The target is the Imm1 family immunity protein from Prauserella.

Target sequence: MTATAPLLDHEDVLLAGADDAEQVIEQLAEHNRRRERDETGLCWWLQCQPGDEAPALLVGVRGEVGALQWFEGAHAVAPEQGANGDRVDYFTRWGHHNSVPPHVEVPLDTVHAAVREFASTGQQPTCVQWTETQL

Starting minibinder: KFYKGKDYAYVEINGNIYYFILGKSSSKKRPKIDKKNEELLTKEQFIELLKKGLSKRMFRIILKLLQ

Predicted complex (target, then binder):
């Protein structure tokens, strides 16, 4: 099996290492271009270790911005500079809803930087200043 | 308290409202809130709706907060 299933064909994406980041970023861009409505985004859960309790990076795309949240269990943090004033609806490709809270959306370049760092380190990205957020 | 409208459900947790859209990925339009036609759910009924509407990870997160 050489390279058949895209990483973003999974709702929970298990990253094997730094080499996966560019595939994820390219697929985020492809799905972003195919979105049907400006008001909603698409999202995925990235993790670097298997299991439901592994720390995860929620990533989403919505035009020129995207969503970032870092989860450890039920504890969530979001970018301090996150810009949305109200909740924004993001969906997985399977229709599961995620209403992201205010102050979660950042420029796509910031989403990409967080993905690269997470894939490379397996740790909470330091390229983002994080703050407590509600669910 | 756990509430359901036609196309959404929600719960209040510590003064905050967590809501989600019911149904499949039909796209995508935020439902209009219609408090006059909402029904009160039991916790068990709400949990069944959560399973259908949220990703597995988010379902587990919300379920823990309801404990």
């Amino acid at each position: 099996m050489t390279a058949t299933a895209p990483l973003l064909d999974h709702e929970d994406v298990l990253l094997a290492g730094a080499d996966d980041a560019e595939q994820v970023i390219e697929q985020l861009a492809e799905h972003n271009r195919r979105r049907e409505r400006d008001e909603t985004g698409l999202c995925w859960w990235l993790q670097c270790q298997p299991g439901d309790e592994a720390p995860a990076l929620l990533v989403g795309v919505r035009g020129e911005v995207g969503a970032l949240q870092w989860f450890e269990g039920a504890h969530a943090v979001a970018p301090e500079q996150g810009a949305n004033g109200d909740r924004v609806d993001y969906f997985t490709r399977w229709g599961h809803h995620n209403s992201v809270p205010p102050h979660v959306e950042v420029p796509l370049d910031t989403v990409h930087a967080a993905v690269r760092e997470f894939a490379s380190t397996g740790q909470q990205p330091t390229c983002v200043q994080w703050t407590e957020t509600q669910l | 308290k756990f509430y359901k409208g036609k196309d959404y459900a929600y719960v209040e947790i510590n003064g905050n409202i967590y809501y989600f859209i019911l149904g499949k990925s039909s796209s995508k339009k935020r439902p209009k809130i219609d408090k006059k036609n909402e029904e009160l759910l039991t916790k068990e009924q709400f949990i069944e709706l959560l399973k259908k509407g949220l990703s597995k990870r988010m379902f587990r997160i919300i379920l823990k907060l309801l404990q």

All structures and all gains or losses in binding described here are computed, and none has been checked by measurement.

The first mutant carries Phe20Asp and Ser55Thr. Phe20, in the binder's second strand, only grazes target His97, while Ser55, in a loop, rests against target Glu11 and hydrogen-bonds to target Trp45. The pair is predicted to impair binding severely, so the starting design remains the reference, the best design so far. No reliable bound arrangement emerges. Aspartate may destabilize the strand, or threonine's extra methyl group may crowd the loop, but the effects cannot be separated.

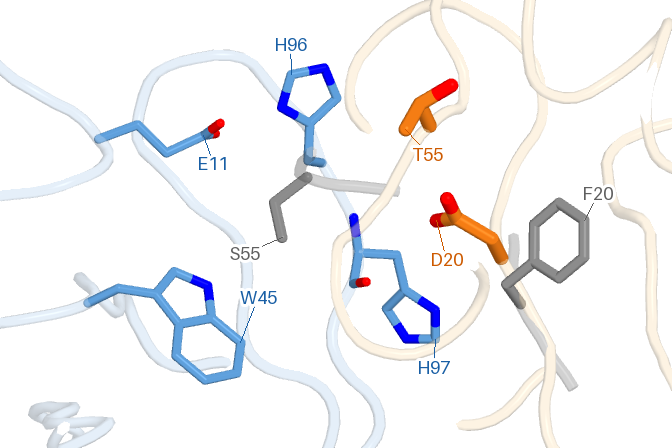
Ser55Thr and Phe20Asp overlaid on the earlier pose, with old side chains gray, new ones orange, and target Glu11, Trp45, His96 and His97 blue. Each close-up shows one of several predicted models, with close polar atoms joined by dashes; only those that persist from model to model count as bonds in the text.

Next come Gly53His and Arg60Trp. Gly53, in the binder's first helix, shares a backbone hydrogen bond with target His97, and Arg60, in the second helix, forms a salt bridge with target Asp52. This mutant is a better predicted binder and becomes the reference. His53 keeps the backbone bond, and Trp60 lies across target Asp52, Glu53 and Gly73. Binder Arg57 gains a hydrogen bond to the backbone of target Gly51, while binder Met58 loses contact with target Phe71. The broad indole ring may help by covering more surface, though either substitution could be responsible.

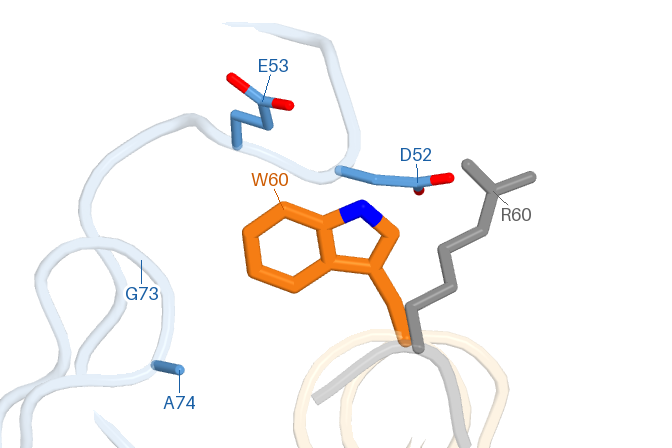
Arg60Trp beside target Asp52, Glu53, Gly73 and Ala74.

Tyr19Asp and Arg57Glu both introduce acids. Tyr19, in the second strand, touches target Arg87, His97 and Ser99 and hydrogen-bonds to Asp89. Arg57, in the second helix, lies against target Trp45 and Ala56, with hydrogen bonds to target Gln47 and the backbone of Gly51, Asp52 and Ala54. The modelled interaction gets much weaker, and the reference stands. The mutant cannot be placed with confidence. Glutamate cannot donate hydrogen bonds as arginine does, and both new acids probably meet repulsion from target aspartates.

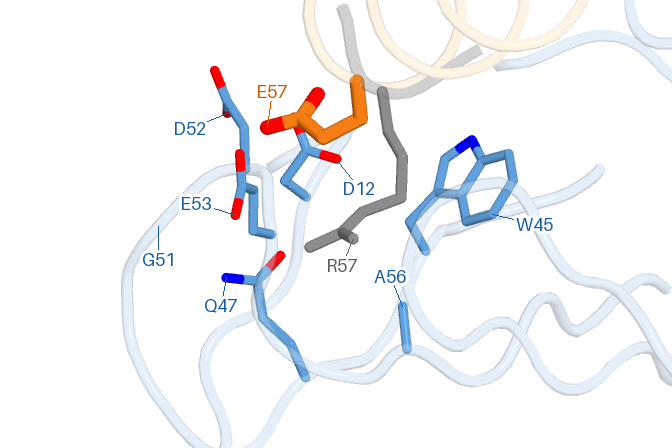
Arg57Glu overlaid on the earlier pose, among target Trp45, Gln47, Gly51 and Asp52.

Lys24Ser shortens a loop residue that touches target Gly95, and Trp60Arg removes the ring lying over target Asp52, Glu53 and Gly73. Together they are predicted to be neutral, and neither is kept. Ser24 hardly reaches Gly95, while Arg60 restores the salt bridge to Asp52. Binder Met58 regains target Phe71, but the hydrogen bonds from binder Tyr19 to target Asp89 and from binder Arg57 to target Gly51 disappear. Gains and losses may cancel, and tryptophan does not appear essential at position 60.

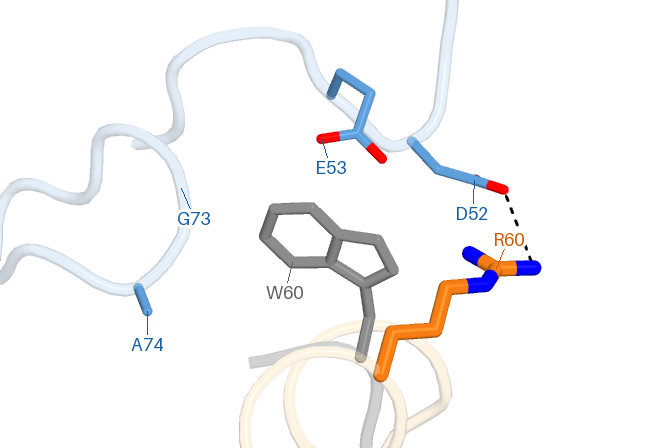
Trp60Arg with target Asp52, Glu53, Gly73 and Ala74.

Arg57Trp and Ile61Glu both alter the second helix. Arg57 bonds to target Gln47 and the loop around Asp52, while Ile61 sits on a hydrophobic patch of target Trp45, Phe71, Ala74 and Leu135. The mutant scores far below the reference and is discarded. It has no dependable bound structure, but chemistry makes both substitutions suspect: tryptophan cannot reproduce arginine's spread of hydrogen bonds, and burying glutamate among nonpolar groups is costly.

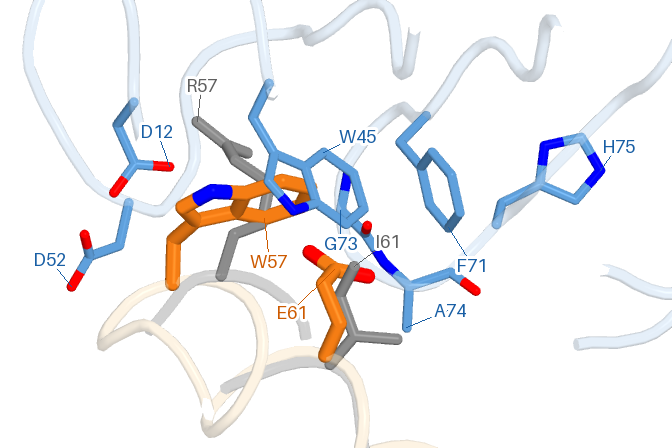
Arg57Trp and Ile61Glu overlaid on the earlier pose, near target Trp45, Asp52, Phe71 and Ala74.

Ile17Gln and Leu54Tyr change residues at the margin of the interface. Ile17, in the second strand, just brushes target Arg87, and Leu54, in a loop, does the same to target His96 and His97. The combination is predicted to be strongly deleterious and is dropped. The binder's placement becomes uncertain, which such faint contacts do not explain. Perhaps one or both hydrophobic residues support the binder's own fold.

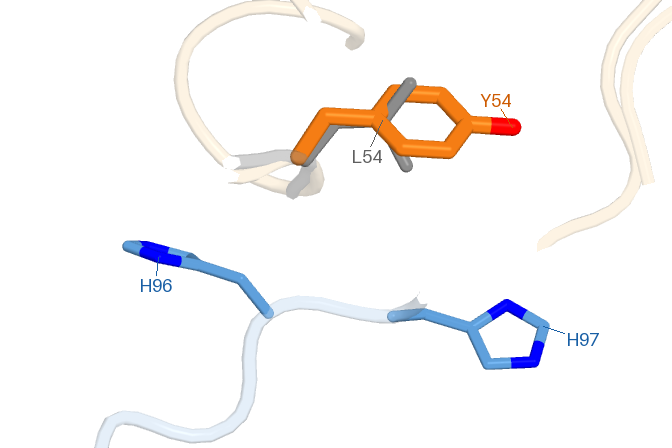
Leu54Tyr next to target His96 and His97.

Another mutant joins Arg30Asn to Ile61Lys. Arg30 reaches from a binder loop to form a salt bridge with target Asp89 and a hydrogen bond with the backbone of target Arg87, while Ile61 covers the hydrophobic patch around target Phe71. This is a much poorer predicted binder, leaving the reference unchanged. No convincing complex is found. Asparagine is uncharged and probably too short to stand in for arginine, and lysine, like glutamate before it, would bring a charge to a nonpolar surface.

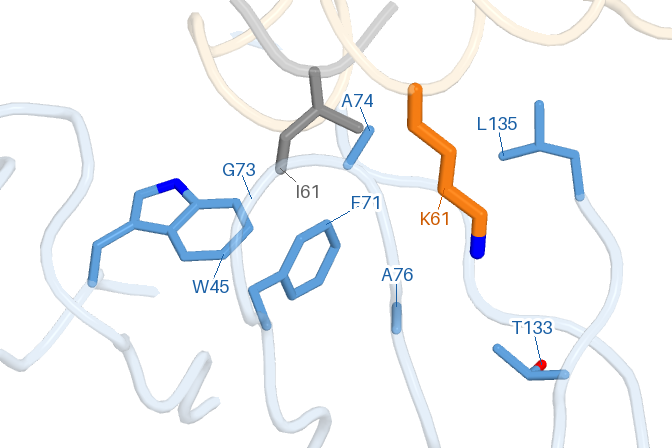
Ile61Lys among target Trp45, Phe71, Ala74 and Leu135.

In the second strand, Asn16Lys replaces a residue touching target Gln134, and Phe20Leu replaces one that, in this reference, rests against target His97. Predicted binding falls sharply, and neither is retained. The model settles on no clear binding position. Both mutants that replace Phe20 fare badly, which suggests that its ring matters to the fold or the interface, although each also carries another substitution.

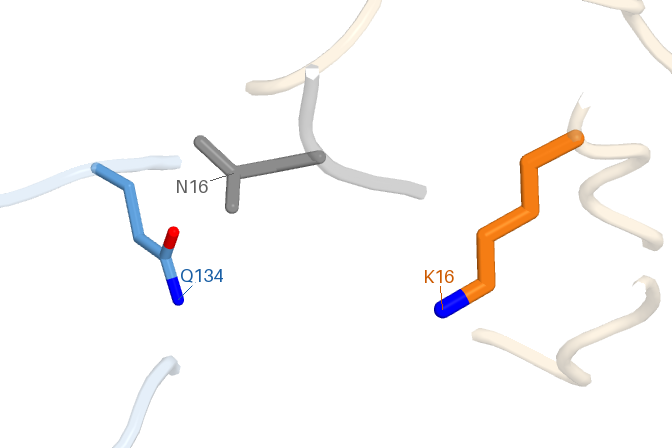
Asn16Lys overlaid on the earlier pose, beside target Gln134.

Lys28Arg and Arg30Ser share a binder loop. Lys28 lightly touches target Thr40 and Phe91, whereas Arg30 holds target Asp89 and the backbone of Arg87. The mutant scores below the reference and is set aside. Arg28 finds no lasting partner, and Ser30 only skims Arg87 and Asp89. Loss of the salt bridge and hydrogen bond at position 30 is the likelier cause, since serine has neither arginine's charge nor its reach.

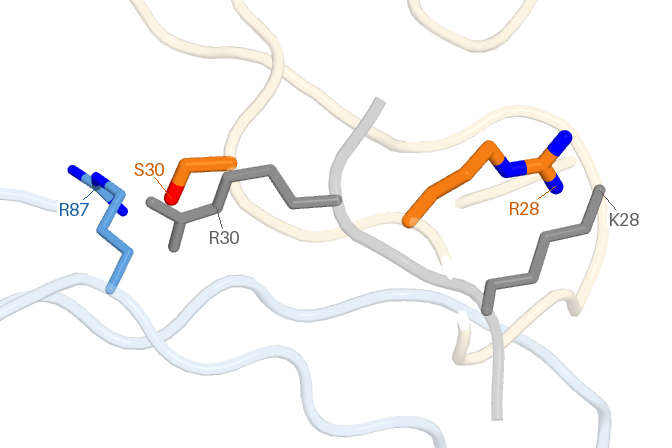
Arg30Ser and Lys28Arg with target Arg87, the old binder overlaid on the new pose.

Lys56Tyr and Arg57Tyr place neighboring aromatic rings on the second helix. Lys56 forms a salt bridge with target Asp52, and Arg57 bonds to the backbone of that same target loop while lying on target Trp45. The modelled interaction weakens greatly, so the reference holds. There is no trustworthy complex to inspect, but the mutant removes positive charge facing an acidic loop, and tyrosine is unlikely to replace the hydrogen bonds of Arg57.

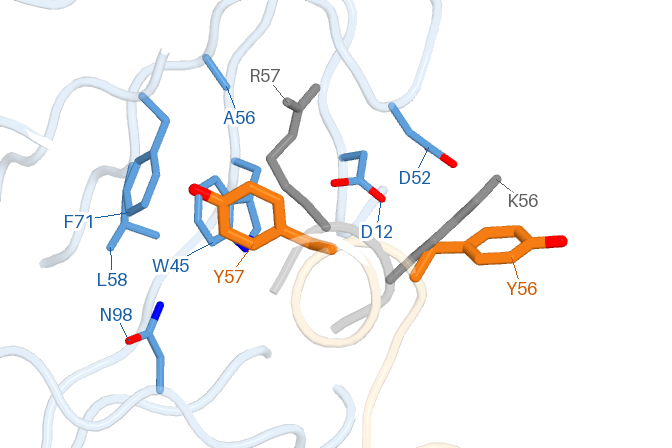
Arg57Tyr and Lys56Tyr overlaid on the earlier pose, near target Asp12, Trp45, Asp52 and Ala56.

Lys56Tyr is now paired with Lys28Gln, replacing the lysine that bridges to target Asp52 and the one that grazes target Thr40 and Phe91. The pair is predicted to improve binding, and both substitutions enter the reference. Tyr56 lies against Asp52 and hydrogen-bonds to it, while Gln28 only brushes target Arg37, Thr40 and Phe91. Nearby, binder Ser26 now meets target Arg93 and binder Ser27 hydrogen-bonds to target Glu36, although binder Tyr19 loses its bond to target Asp89 and its contact with Ser99. Removing a positive charge near target Arg37 may let the loop settle closer. Neither substitution can be credited alone, but the tolerance of Tyr56 points to Arg57Tyr as the main problem in the preceding mutant.

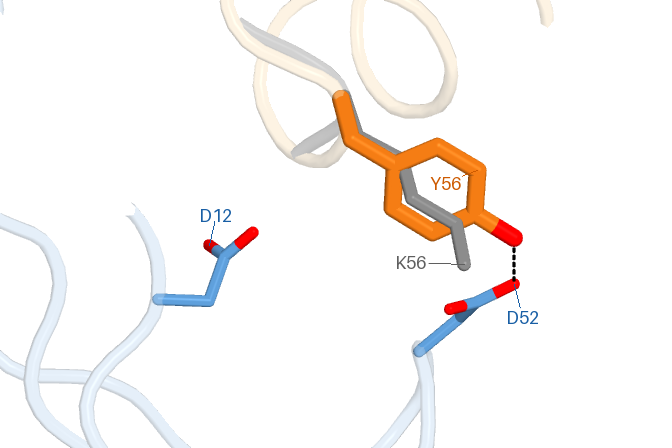
Lys56Tyr with target Asp12 and Asp52.

Ser27Arg and Arg30Asn return to the binder loop. Ser27 hydrogen-bonds to target Glu36 and touches Arg37, and Arg30 still holds target Asp89 and Arg87. The mutant is a far poorer predicted binder and is not kept. Arg27 makes a salt bridge with Glu36, but Asn30 scarcely reaches Asp89, and binder Ser26 leaves target Arg93. The new salt bridge apparently cannot make up for losing Arg30, and an arginine near target Arg37 may carry its own cost.

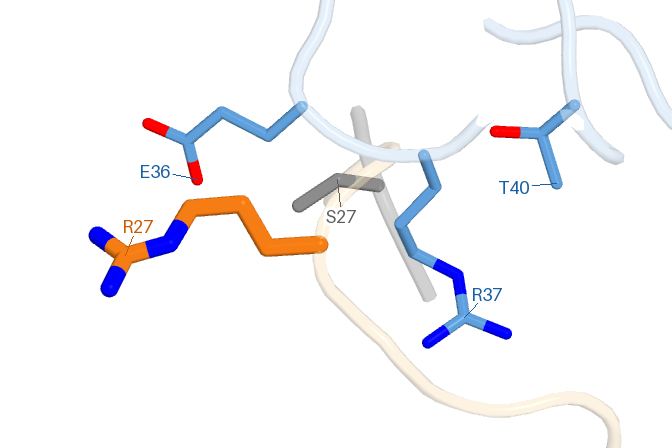
Ser27Arg beside target Glu36, Arg37 and Thr40.

Ile21Lys is combined with the reversion Tyr56Lys. Ile21, in the second strand, nestles against target Asp89, Phe91 and His97, with a backbone hydrogen bond to His97, while Tyr56 bonds to target Asp52. The result scores far below the reference, which stays in place. Lys21 keeps the backbone bond and forms a salt bridge with Asp89, but loses Phe91. Lys56 makes only glancing contact with target Glu11, Asp12 and Asp52. Binder Trp60 picks up target Glu53 and Gly73, while binder Ser26, Ser27 and Lys29 lose interactions. Since earlier references tolerate Lys56, the lost hydrophobic packing at position 21 is the more plausible cause.

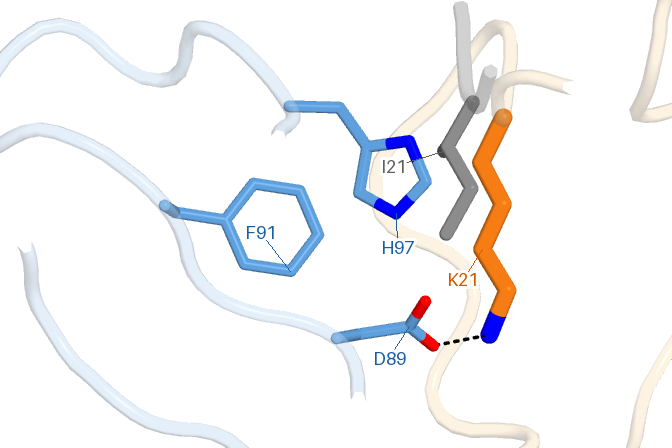
Ile21Lys with target Asp89, Phe91 and His97.

Lys32Pro, in a loop, comes with Trp60Arg. In the current reference, neither Lys32 nor Trp60 keeps a steady hold on the target. The modelled interaction gets stronger, and this mutant becomes the reference. Arg60 forms salt bridges with target Asp52 and Glu53, binder Gln28 settles against target Phe91, and Pro32 has no lasting target contact. Arginine suits the acidic target loop, and proline may stiffen the binder loop in a useful shape. Because Trp60Arg is also part of an earlier neutral pair, the gain may depend on proline or on the changed background.

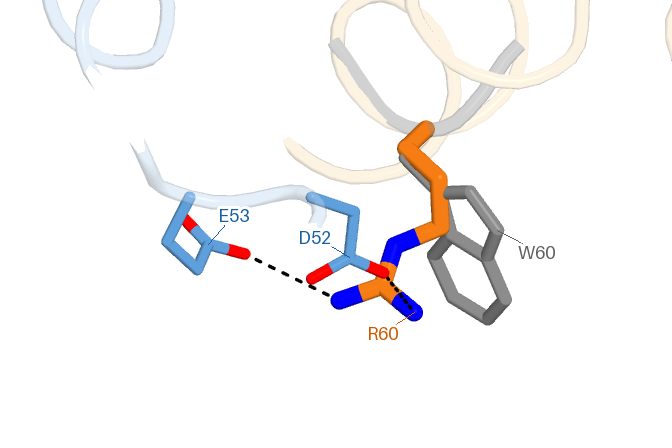
Trp60Arg facing target Asp52 and Glu53.

Arg30Asn and Arg57Pro replace the arginine that bridges to target Asp89 and the one that bonds to target Gln47 and the loop around Asp52. They are predicted to impair binding greatly and are not carried forward. Asn30 has no stable partner, and Pro57 touches target Asp12 and Trp45 without any of the former hydrogen bonds. Binder Ser26 and Gln28 also lose target Arg93 and Phe91, respectively. The missing polar interactions probably explain much of the decline, and proline may also distort the helix.

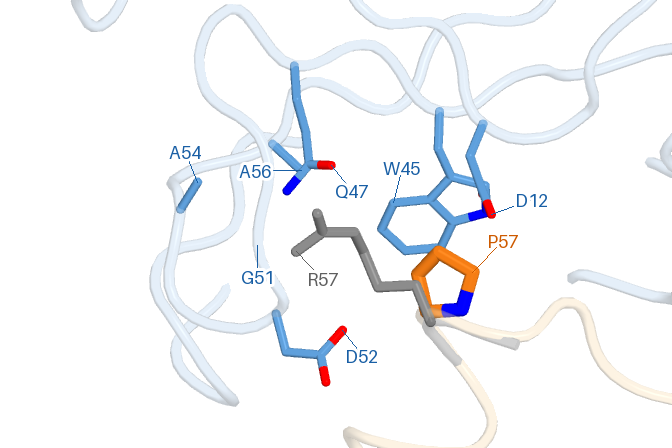
Arg57Pro among target Asp12, Trp45, Gln47 and Asp52.

Gln28Lys and His53Ser alter the loop residue resting on target Phe91 and the helix residue whose backbone bonds to target His97. This pair is predicted to be strongly deleterious, and the reference is retained. Ser53 preserves the backbone bond, while Lys28 only grazes target Arg37, Thr40 and Phe91. Binder Ser26 loses target Arg93, and binder Lys24 gains target Gly95. A positive charge near target Arg37 may unsettle the loop, but these modest changes do not fully explain so large a drop, and the histidine side chain may matter too.

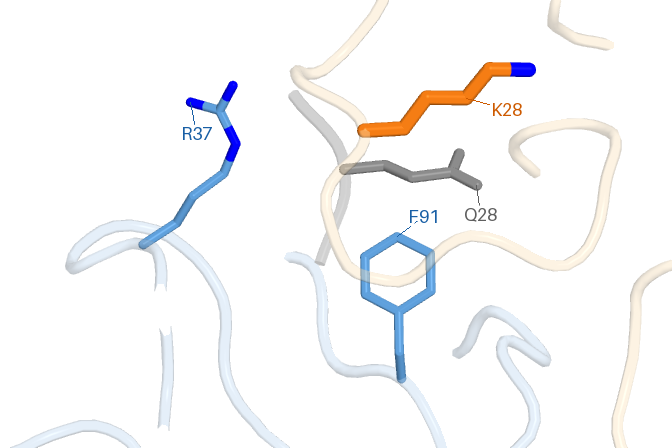
Gln28Lys near target Arg37 and Phe91.

The best design overall carries Lys28Gln, Lys32Pro, Gly53His and Lys56Tyr, with position 60 back at its original arginine. It is a far better predicted binder than the starting design, and its interface is modelled with confidence.

Final sequence: KFYKGKDYAYVEINGNIYYFILGKSSSQKRPPIDKKNEELLTKEQFIELLKKHLSYRMFRIILKLLQ

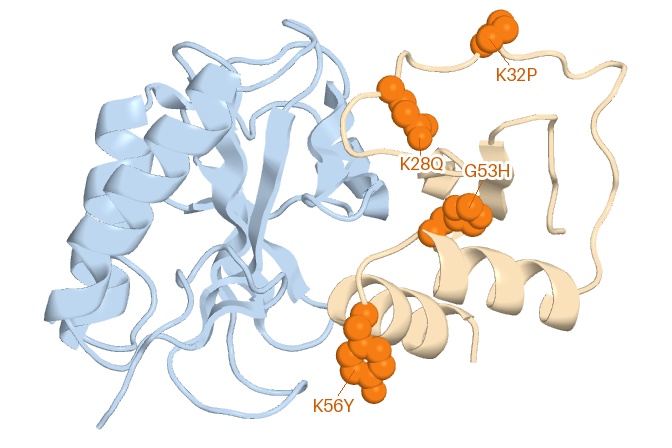
The whole final complex, with the target pale blue, the binder pale orange and side chains that differ from the start as orange spheres.

The predictions favor a binder whose second helix meets both an acidic loop and a hydrophobic patch on this target, though paired substitutions make each single-residue preference an inference. Binder position 57 calls for arginine, which lies on target Trp45 and bonds to Gln47 and the loop backbone. Beside it, binder Tyr56 and Arg60 offer a hydrogen bond and positive charge to the loop bearing target Asp52 and Glu53, and binder Ser55 bonds to target Trp45. Nonpolar side chains at binder positions 58, 61 and 65 suit the patch formed by target Trp45, Phe71, Ala74 and Leu135.

On the other side of the interface, the favored binder offers backbone hydrogen bonds to target His97 from positions 21 and 53, a hydrophobic Ile21 to target Phe91, and a long, positive Arg30 to target Asp89. Neutral Gln28, Pro32 and His53 accompany the best predicted binding, and binder Ile17, Phe20 and Leu54 are worth preserving despite their sparse contacts. The predictions argue against replacing Arg30 or Arg57, putting a charge at position 21 or 61, or giving up an established anchor to gain a new salt bridge.